# A minibinder against a Halobellus ArsR family regulator

The binder covered a patch of loops and strands, edged by a helix, on an ArsR family transcriptional regulator from an unclassified Halobellus. Every structure and outcome here was computed, not measured.

Target sequence, possibly a single domain: MGTEAGRDVASTVTNSARKELLRVFKRTTDPVLTAPEVAEELDITQQAAHKKLQAAHKEGEIRRKKVGASAVVWWTDESCPDYVSDSA

Starting 79-residue minibinder: SPEEESNRFILQQARRTVFVLRETGDRELARNMIRSILRKLDADDRDFFAETILNNAAGLSEEKRRILARLIKEALAEQ

Modelled complex:
Amino acid sequence: MGTEAGRDVASTVTNSARKELLRVFKRTTDPVLTAPEVAEELDITQQAAHKKLQAAHKEGEIRRKKVGASAVVWWTDESCPDYVSDSA
Amino acid sequence: SPEEESNRFILQQARRTVFVLRETGDRELARNMIRSILRKLDADDRDFFAETILNNAAGLSEEKRRILARLIKEALAEQ
Repeated sequence: MGTEAGRDVASTVTNSARKELLRVFKRTTDPVLTAPEVAEELDITQQAAHKKLQAAHKEGEIRRKKVGASAVVWWTDESCPDYVSDSA
Repeated sequence: SPEEESNRFILQQARRTVFVLRETGDRELARNMIRSILRKLDADDRDFFAETILNNAAGLSEEKRRILARLIKEALAEQ
């Protein structure tokens, strides 16, 4: 069981929290989600959900787009695959 | 009821797709949203989604309405 207690525990918790967040996007029927929707799924505050979403975005795991003045939608390749045209 | 839940999902997703297209002009994001939605629907619900999204497009410019109609037609053809 873990050897570098502080670092291993913190890294394991961060990894687990990230996996739980990404699992929300794997479970959803929605192509995109908002931070309130993620918060509801994870049973956390909207501020905490937004922080988790921003962190995952910074690491390149989740995409986002600002929609209008105050809304942001978030998605992954699983929930909303990005199709690249193969021909002109 | 299952029917009520399906109708609610379809309406919600139709409105969200229109909103995203209206506010961003991002055709590829809208296309990908439509494709993801249609994959989860059977044929009858796909037809209902297509009607619903176009019925909720009044806030779009004429150009964006034409784009939306084309995106829907193309995505249905892929099914």

The binder's first helix ran from the target's acidic Asp30 and Glu37 to its Val67 and Gly68. The second helix covered target Pro31, Val32, Trp75 and the loop from Ser79 to Tyr83. A script chose the mutations, all in the binder.

## Step 1

Helix 2 received arginine in place of Glu28, which had grazed target Tyr83, and alanine in place of Leu29, which had rested against target Lys65 and Trp75.

The variant underperformed the starting design in silico and was dropped. It could not be placed reliably on the target. Alanine may have left a gap beside the tryptophan, though the charge reversal could also have mattered.

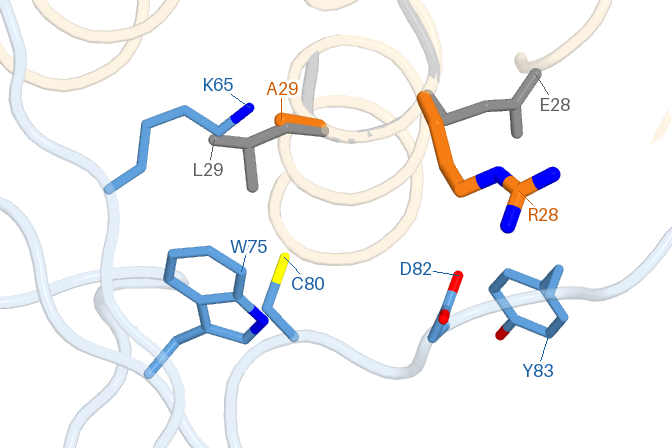
Alanine in place of Leu29 and arginine in place of Glu28, overlaid on the earlier pose, with old side chains gray, new ones orange and target residues, including Lys65, Trp75 and Tyr83, blue. Throughout, dashed lines are the polar contacts of just the one model drawn; only those that persist from model to model count as bonds in the text.

## Step 2

The mutations were lysine in place of Arg16 and methionine in place of Asn32. From helix 1, Arg16 had formed salt bridges with target Asp30 and Glu37, also touching target Val32 and hydrogen-bonding to its backbone. From helix 2, Asn32 had met target Pro81 and hydrogen-bonded to Asp82.

This pair outperformed the start in silico and became the running best. Lys16 preserved arginine's interactions, while Met32 lay against target Asp82 and Tyr83, and some packing elsewhere disappeared. Lysine's compact charged group may have suited the acidic site, but neither mutation was tested alone.

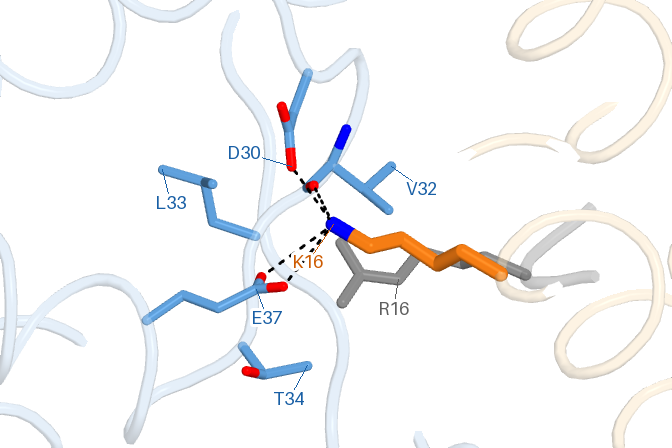
Lysine in place of Arg16, near target Asp30, Val32 and Glu37.

## Step 3

This step put proline in place of Thr24, tryptophan in place of Glu28, glycine in place of Leu29 and asparagine in place of Arg39. Thr24 had touched target Lys65 and Val67; the others had met target Tyr83, Trp75 and, faintly, Pro81, respectively.

In silico the design underperformed the running best by a wide margin and was discarded. No dependable pose emerged. Proline and glycine both tend to destabilize helices, so the binding face may have lost its shape.

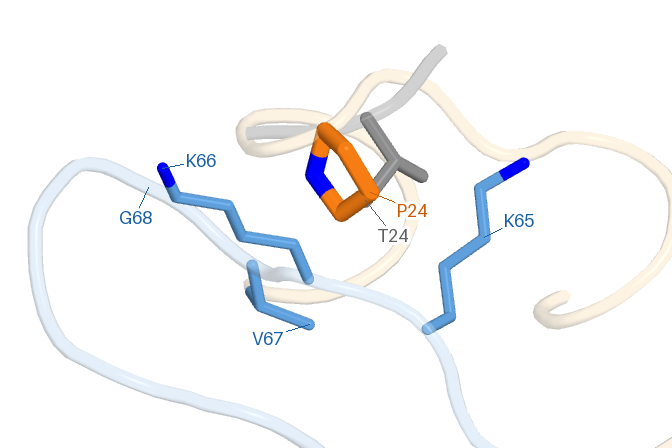
Proline in place of Thr24, overlaid on the earlier pose near target Lys65 and Val67.

## Step 4

The script introduced arginine in place of Lys16, glycine in place of Phe19, histidine in place of Met32 and asparagine in place of Lys64. Lys16 had bridged the target's acidic pair, Phe19 had covered target Val67, and Met32 had touched target Asp82 and Tyr83. Lys64 had no lasting contact.

The combination greatly underperformed the running best in silico and was set aside. Its placement was uncertain. Losing the aromatic ring over a hydrophobic valine was one plausible cause.

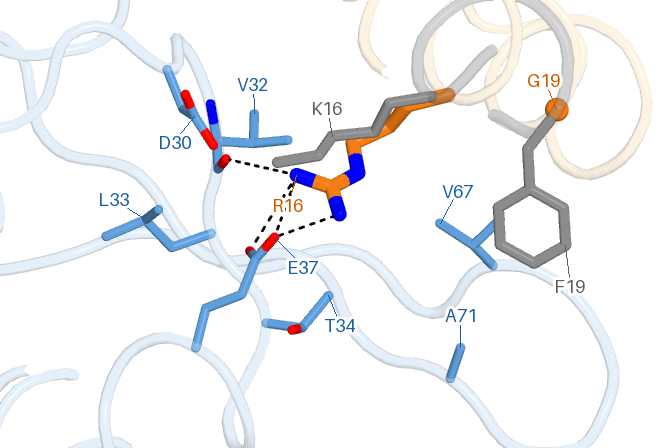
Arginine in place of Lys16 and glycine in place of Phe19, with target Asp30, Glu37 and Val67.

## Step 5

The binder took tryptophan in place of Phe9, arginine in place of Lys16, threonine in place of Glu23 and glutamate in place of Met32. On the target, the old residues had respectively contacted Thr29, the acidic pair, Val67 and Gly68, and Asp82 and Tyr83.

The running best stood, as this variant underperformed it heavily in silico. No convincing complex was predicted. Glutamate might have repelled target Asp82, although the other mutations obscured its role.

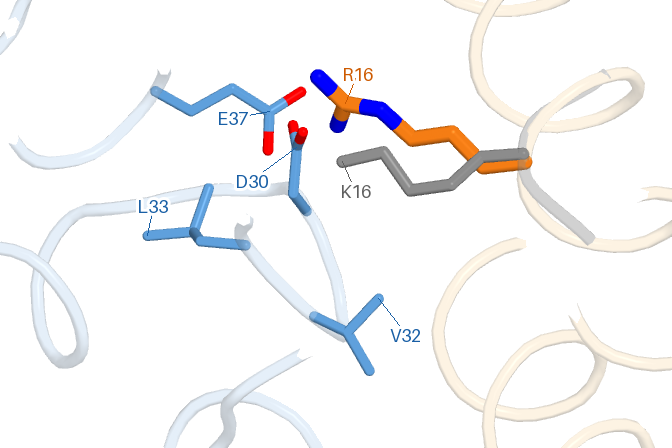
Arginine in place of Lys16, overlaid on the earlier pose beside target Asp30, Val32 and Glu37.

## Step 6

Leucine in place of Lys16 changed the partner of target Asp30 and Glu37, and arginine in place of Met32 changed the residue against target Asp82 and Tyr83.

Together they underperformed the running best in silico, and neither was kept. The new contacts could not be assigned reliably. Leucine cannot form salt bridges, which probably left the acidic pair without a countercharge.

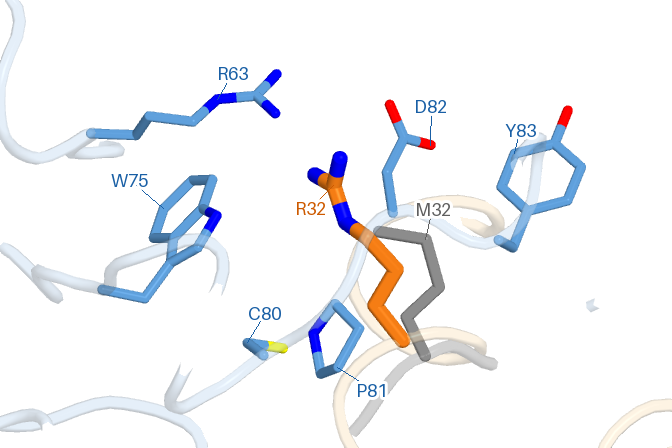
Arginine in place of Met32, near target Cys80, Asp82 and Tyr83.

## Step 7

The only mutation was glycine in place of Glu23, which had leaned on target Val67 and Gly68 near the end of helix 1.

It outperformed the running best in silico and was carried forward. Gly23 made a backbone-to-backbone hydrogen bond with target Gly68. Binder Phe19 reached target Ala71 and binder Val20 reached target Val73, while binder Glu28 left target Tyr83. Removing the side chain apparently let the helix settle closer to the strands.

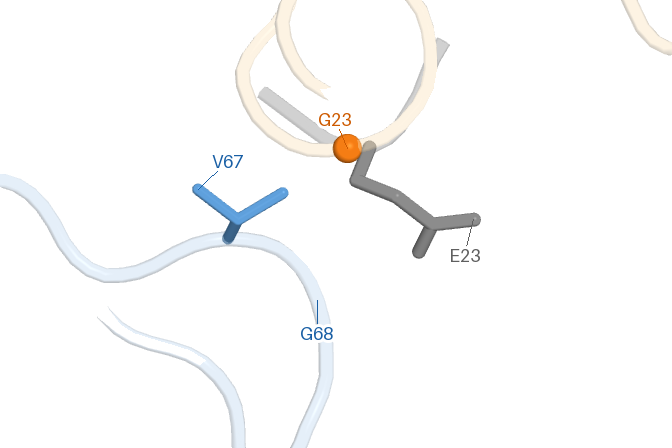
Glycine in place of Glu23, beside target Val67 and Gly68.

## Step 8

Next came asparagine in place of Gln13 and glutamine in place of Lys40. Gln13 had touched and hydrogen-bonded to target Asp30; Lys40 had lain against target Thr29, bonding to its backbone.

The result outperformed the running best in silico and replaced it. Both hydrogen bonds survived, Asn13 no longer packed against Asp30, and binder Glu28 regained target Tyr83. Such similar contacts did not clearly explain the gain.

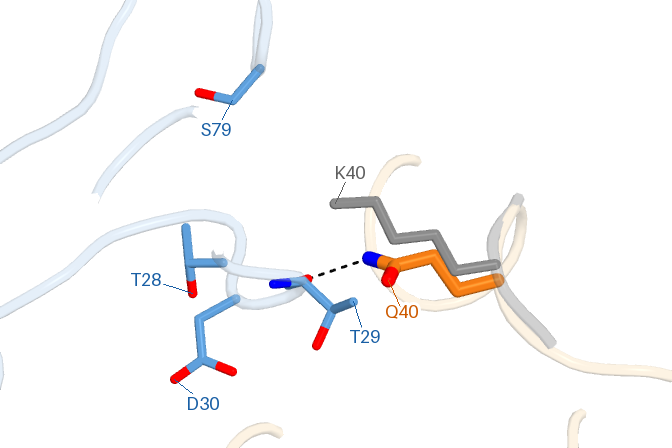
Glutamine in place of Lys40, near target Thr29, Asp30 and Ser79.

## Step 9

Helix 4 received glutamate in place of Lys73, which had made no persistent contact with the target.

This mutation sharply underperformed the running best in silico and was rejected. Glu73 also lacked lasting contacts, so the interface offered no explanation. The charge reversal may have disturbed interactions within the binder.

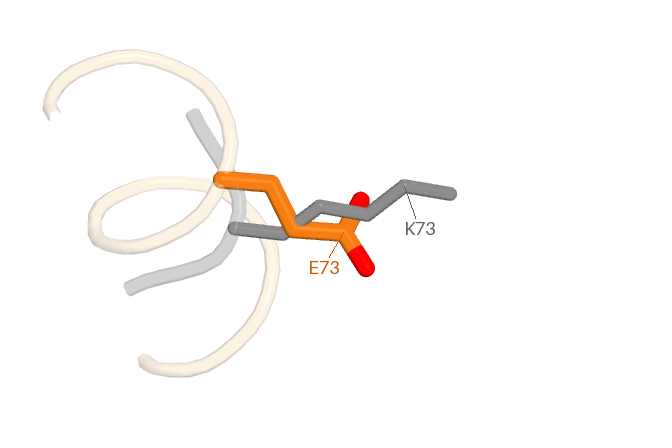
Glutamate in place of Lys73, with no target residue near enough to draw.

## Step 10

This step combined arginine in place of Lys16, valine in place of Thr24, asparagine in place of Met32 and lysine in place of Gln40. Their target partners had been, respectively, the acidic pair, Lys65 and Val67, Cys80, and Thr29.

In silico the set underperformed the running best severely, and it was abandoned. Without a trustworthy pose, the cause stayed unclear. Each return to Arg16 had fared poorly, but always alongside other mutations.

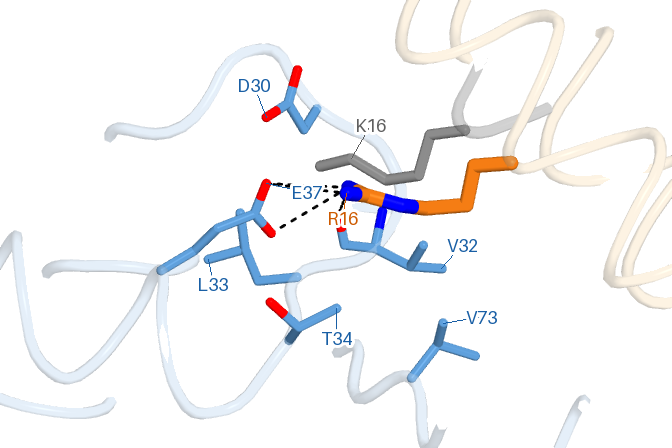
Arginine in place of Lys16, among target Asp30, Val32, Glu37 and Val73.

## Step 11

Lysine in place of Gln40, the partner of target Thr29, was paired with glutamate in place of Lys73, outside the interface.

The pair underperformed in silico, leaving the running best unchanged. Lys40 held Thr29 as glutamine had, and binder Asn13 added packing against target Asp30. The setback was smaller than with Glu73 alone, suggesting that Lys40 partly offset it.

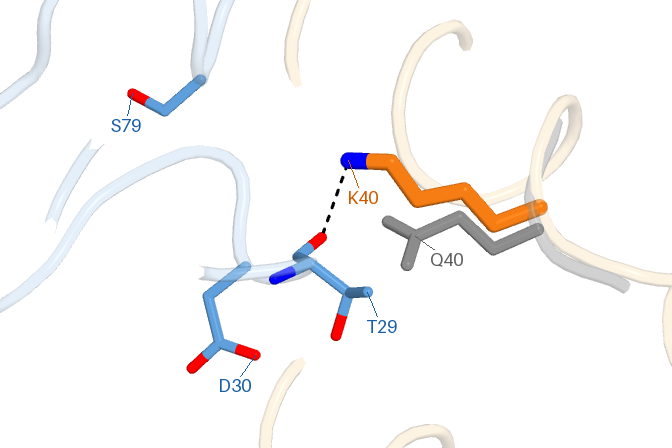
Lysine in place of Gln40, with target Thr29, Asp30 and Ser79.

## Step 12

The variant carried methionine in place of Gly23, glutamine in place of Thr24, isoleucine in place of Asp26 and glutamate in place of Leu29. Gly23 had bonded to target Gly68, and Thr24 had touched target Lys65 and Val67. Loop residue Asp26 had salt-bridged target Lys65 and hydrogen-bonded to Tyr83, while Leu29 had nestled against both and Trp75.

It underperformed the running best markedly in silico and went no further. No reliable arrangement was found. Crowding at Gly68, a lost salt bridge and charge in a hydrophobic site could all have contributed.

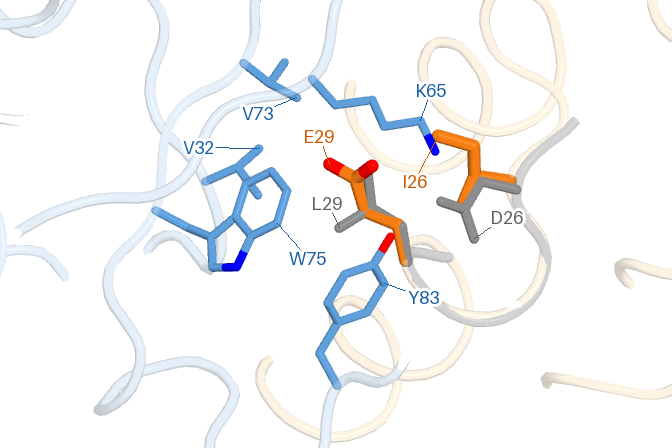
Glutamate in place of Leu29 and isoleucine in place of Asp26, overlaid on the earlier pose near target Lys65, Trp75 and Tyr83.

## Step 13

Valine in place of Met32 was tried alone. By now the methionine rested against target Cys80.

Valine underperformed the running best in silico, so methionine stayed. The new side chain touched target Cys80, Asp82 and Tyr83, but binder Lys16 lost its packing with target Val32, as did binder Leu29 with target Lys65. Branching close to the backbone may have shifted the helix at the expense of those contacts.

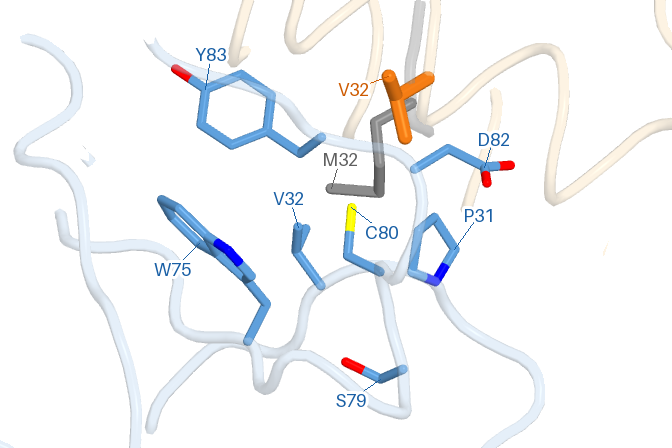
Valine in place of Met32, near target Cys80, Asp82 and Tyr83.

## Step 14

The mutations were serine in place of Thr24, lysine in place of Glu28, valine in place of Ala30 and lysine in place of Gln40. Thr24 had touched target Lys65 and Val67, Glu28 target Tyr83, and Gln40 target Thr29; Ala30 had no regular partner.

Outperforming the running best in silico, this design took its place. Ser24 kept only Lys65, Lys40 held Thr29, and Lys28 and Val30 made no lasting contacts. Target Tyr83 exchanged binder Asp26 and Leu29 for Arg35, and binder Asn13 gained packing with target Asp30. Added positive charge may have complemented the target's acidic loops, though no mutation was isolated.

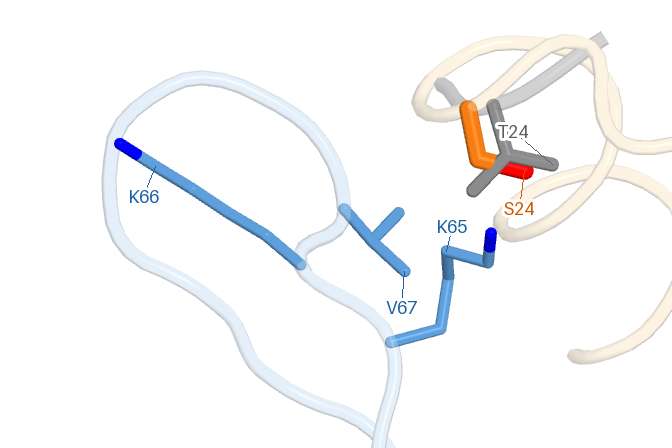
Serine in place of Thr24, beside target Lys65, Lys66 and Val67.

## Step 15

Histidine in place of Gly23 accompanied tryptophan in place of Met33. Gly23 had bonded to target Gly68, and Met33, in helix 2, had covered target Pro31 and Val32.

By a large margin, the variant underperformed the running best in silico and was dropped. Its pose was unresolved. Either ring could have been too bulky for these closely fitted sites.

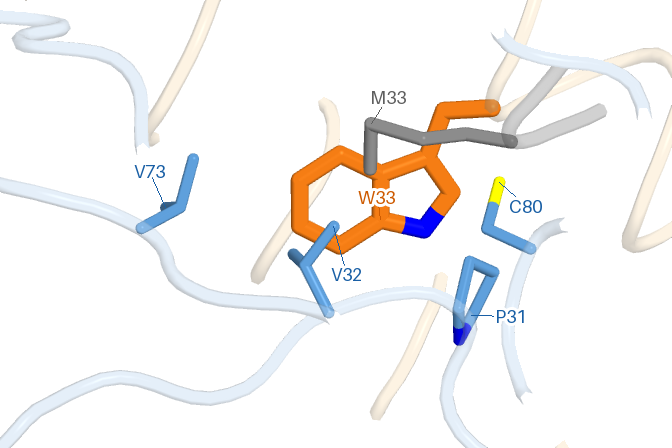
Tryptophan in place of Met33, near target Pro31, Val32, Val73 and Cys80.

## Step 16

The binder received asparagine in place of Met32, glutamate in place of Asp44, glutamine in place of Asn55 and glutamine in place of Lys64. Met32 had touched target Asp82; the others, in helices 3 and 4, had no stable contacts.

The design outperformed the running best in silico and was adopted. Asn32 lay against target Asp82 and Tyr83, the other new residues remained outside the interface, and binder Asn13 lost its packing with target Asp30. These changes left the improvement unexplained.

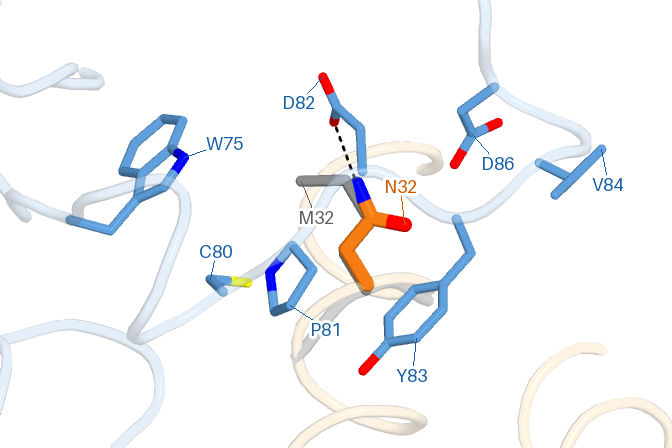
Asparagine in place of Met32, with target Cys80, Asp82 and Tyr83.

## The resulting design and the target's preferences

Step 16 gave the overall best, which far outperformed the start in silico and had a confidently predicted interface.

Final sequence: SPEEESNRFILQNARKTVFVLRGSGDRKLVRNMIRSILRKLDAEDRDFFAETILQNAAGLSEEQRRILARLIKEALAEQ

It differed from the start by Asn13, Lys16, Gly23, Ser24, Lys28, Val30, Glu44, Gln55 and Gln64.

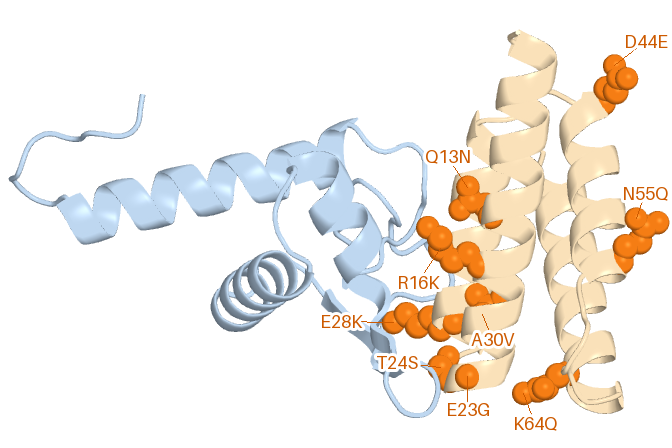
The final complex, with the target pale blue, the binder pale orange and side chains that differ from the start as orange spheres.

The predictions favored a positive side chain at binder position 16, lysine in every improved design, between target Asp30 and Glu37. They also favored glycine at 23 against target Gly68, the only gain traced to a single mutation. Polar support came from binder Asp26 opposite target Lys65, and from hydrogen-bond donors at 13, 36 and 40 facing target Asp30 and the backbones of Ser79 and Thr29.

The preferred designs kept hydrophobic binder residues: Phe19 and Val20 on the target's strands, Leu29 on its Trp75, and Met33 and Ile37 around its Pro31. Binder position 32 accepted methionine or asparagine. The predictions disfavored valine there and glutamate at 73. Less certainly, since these came in combinations, they argued against bulk at 23 or 33, helix breakers at 19, 24 or 29, and removing the charges at 16 or 26.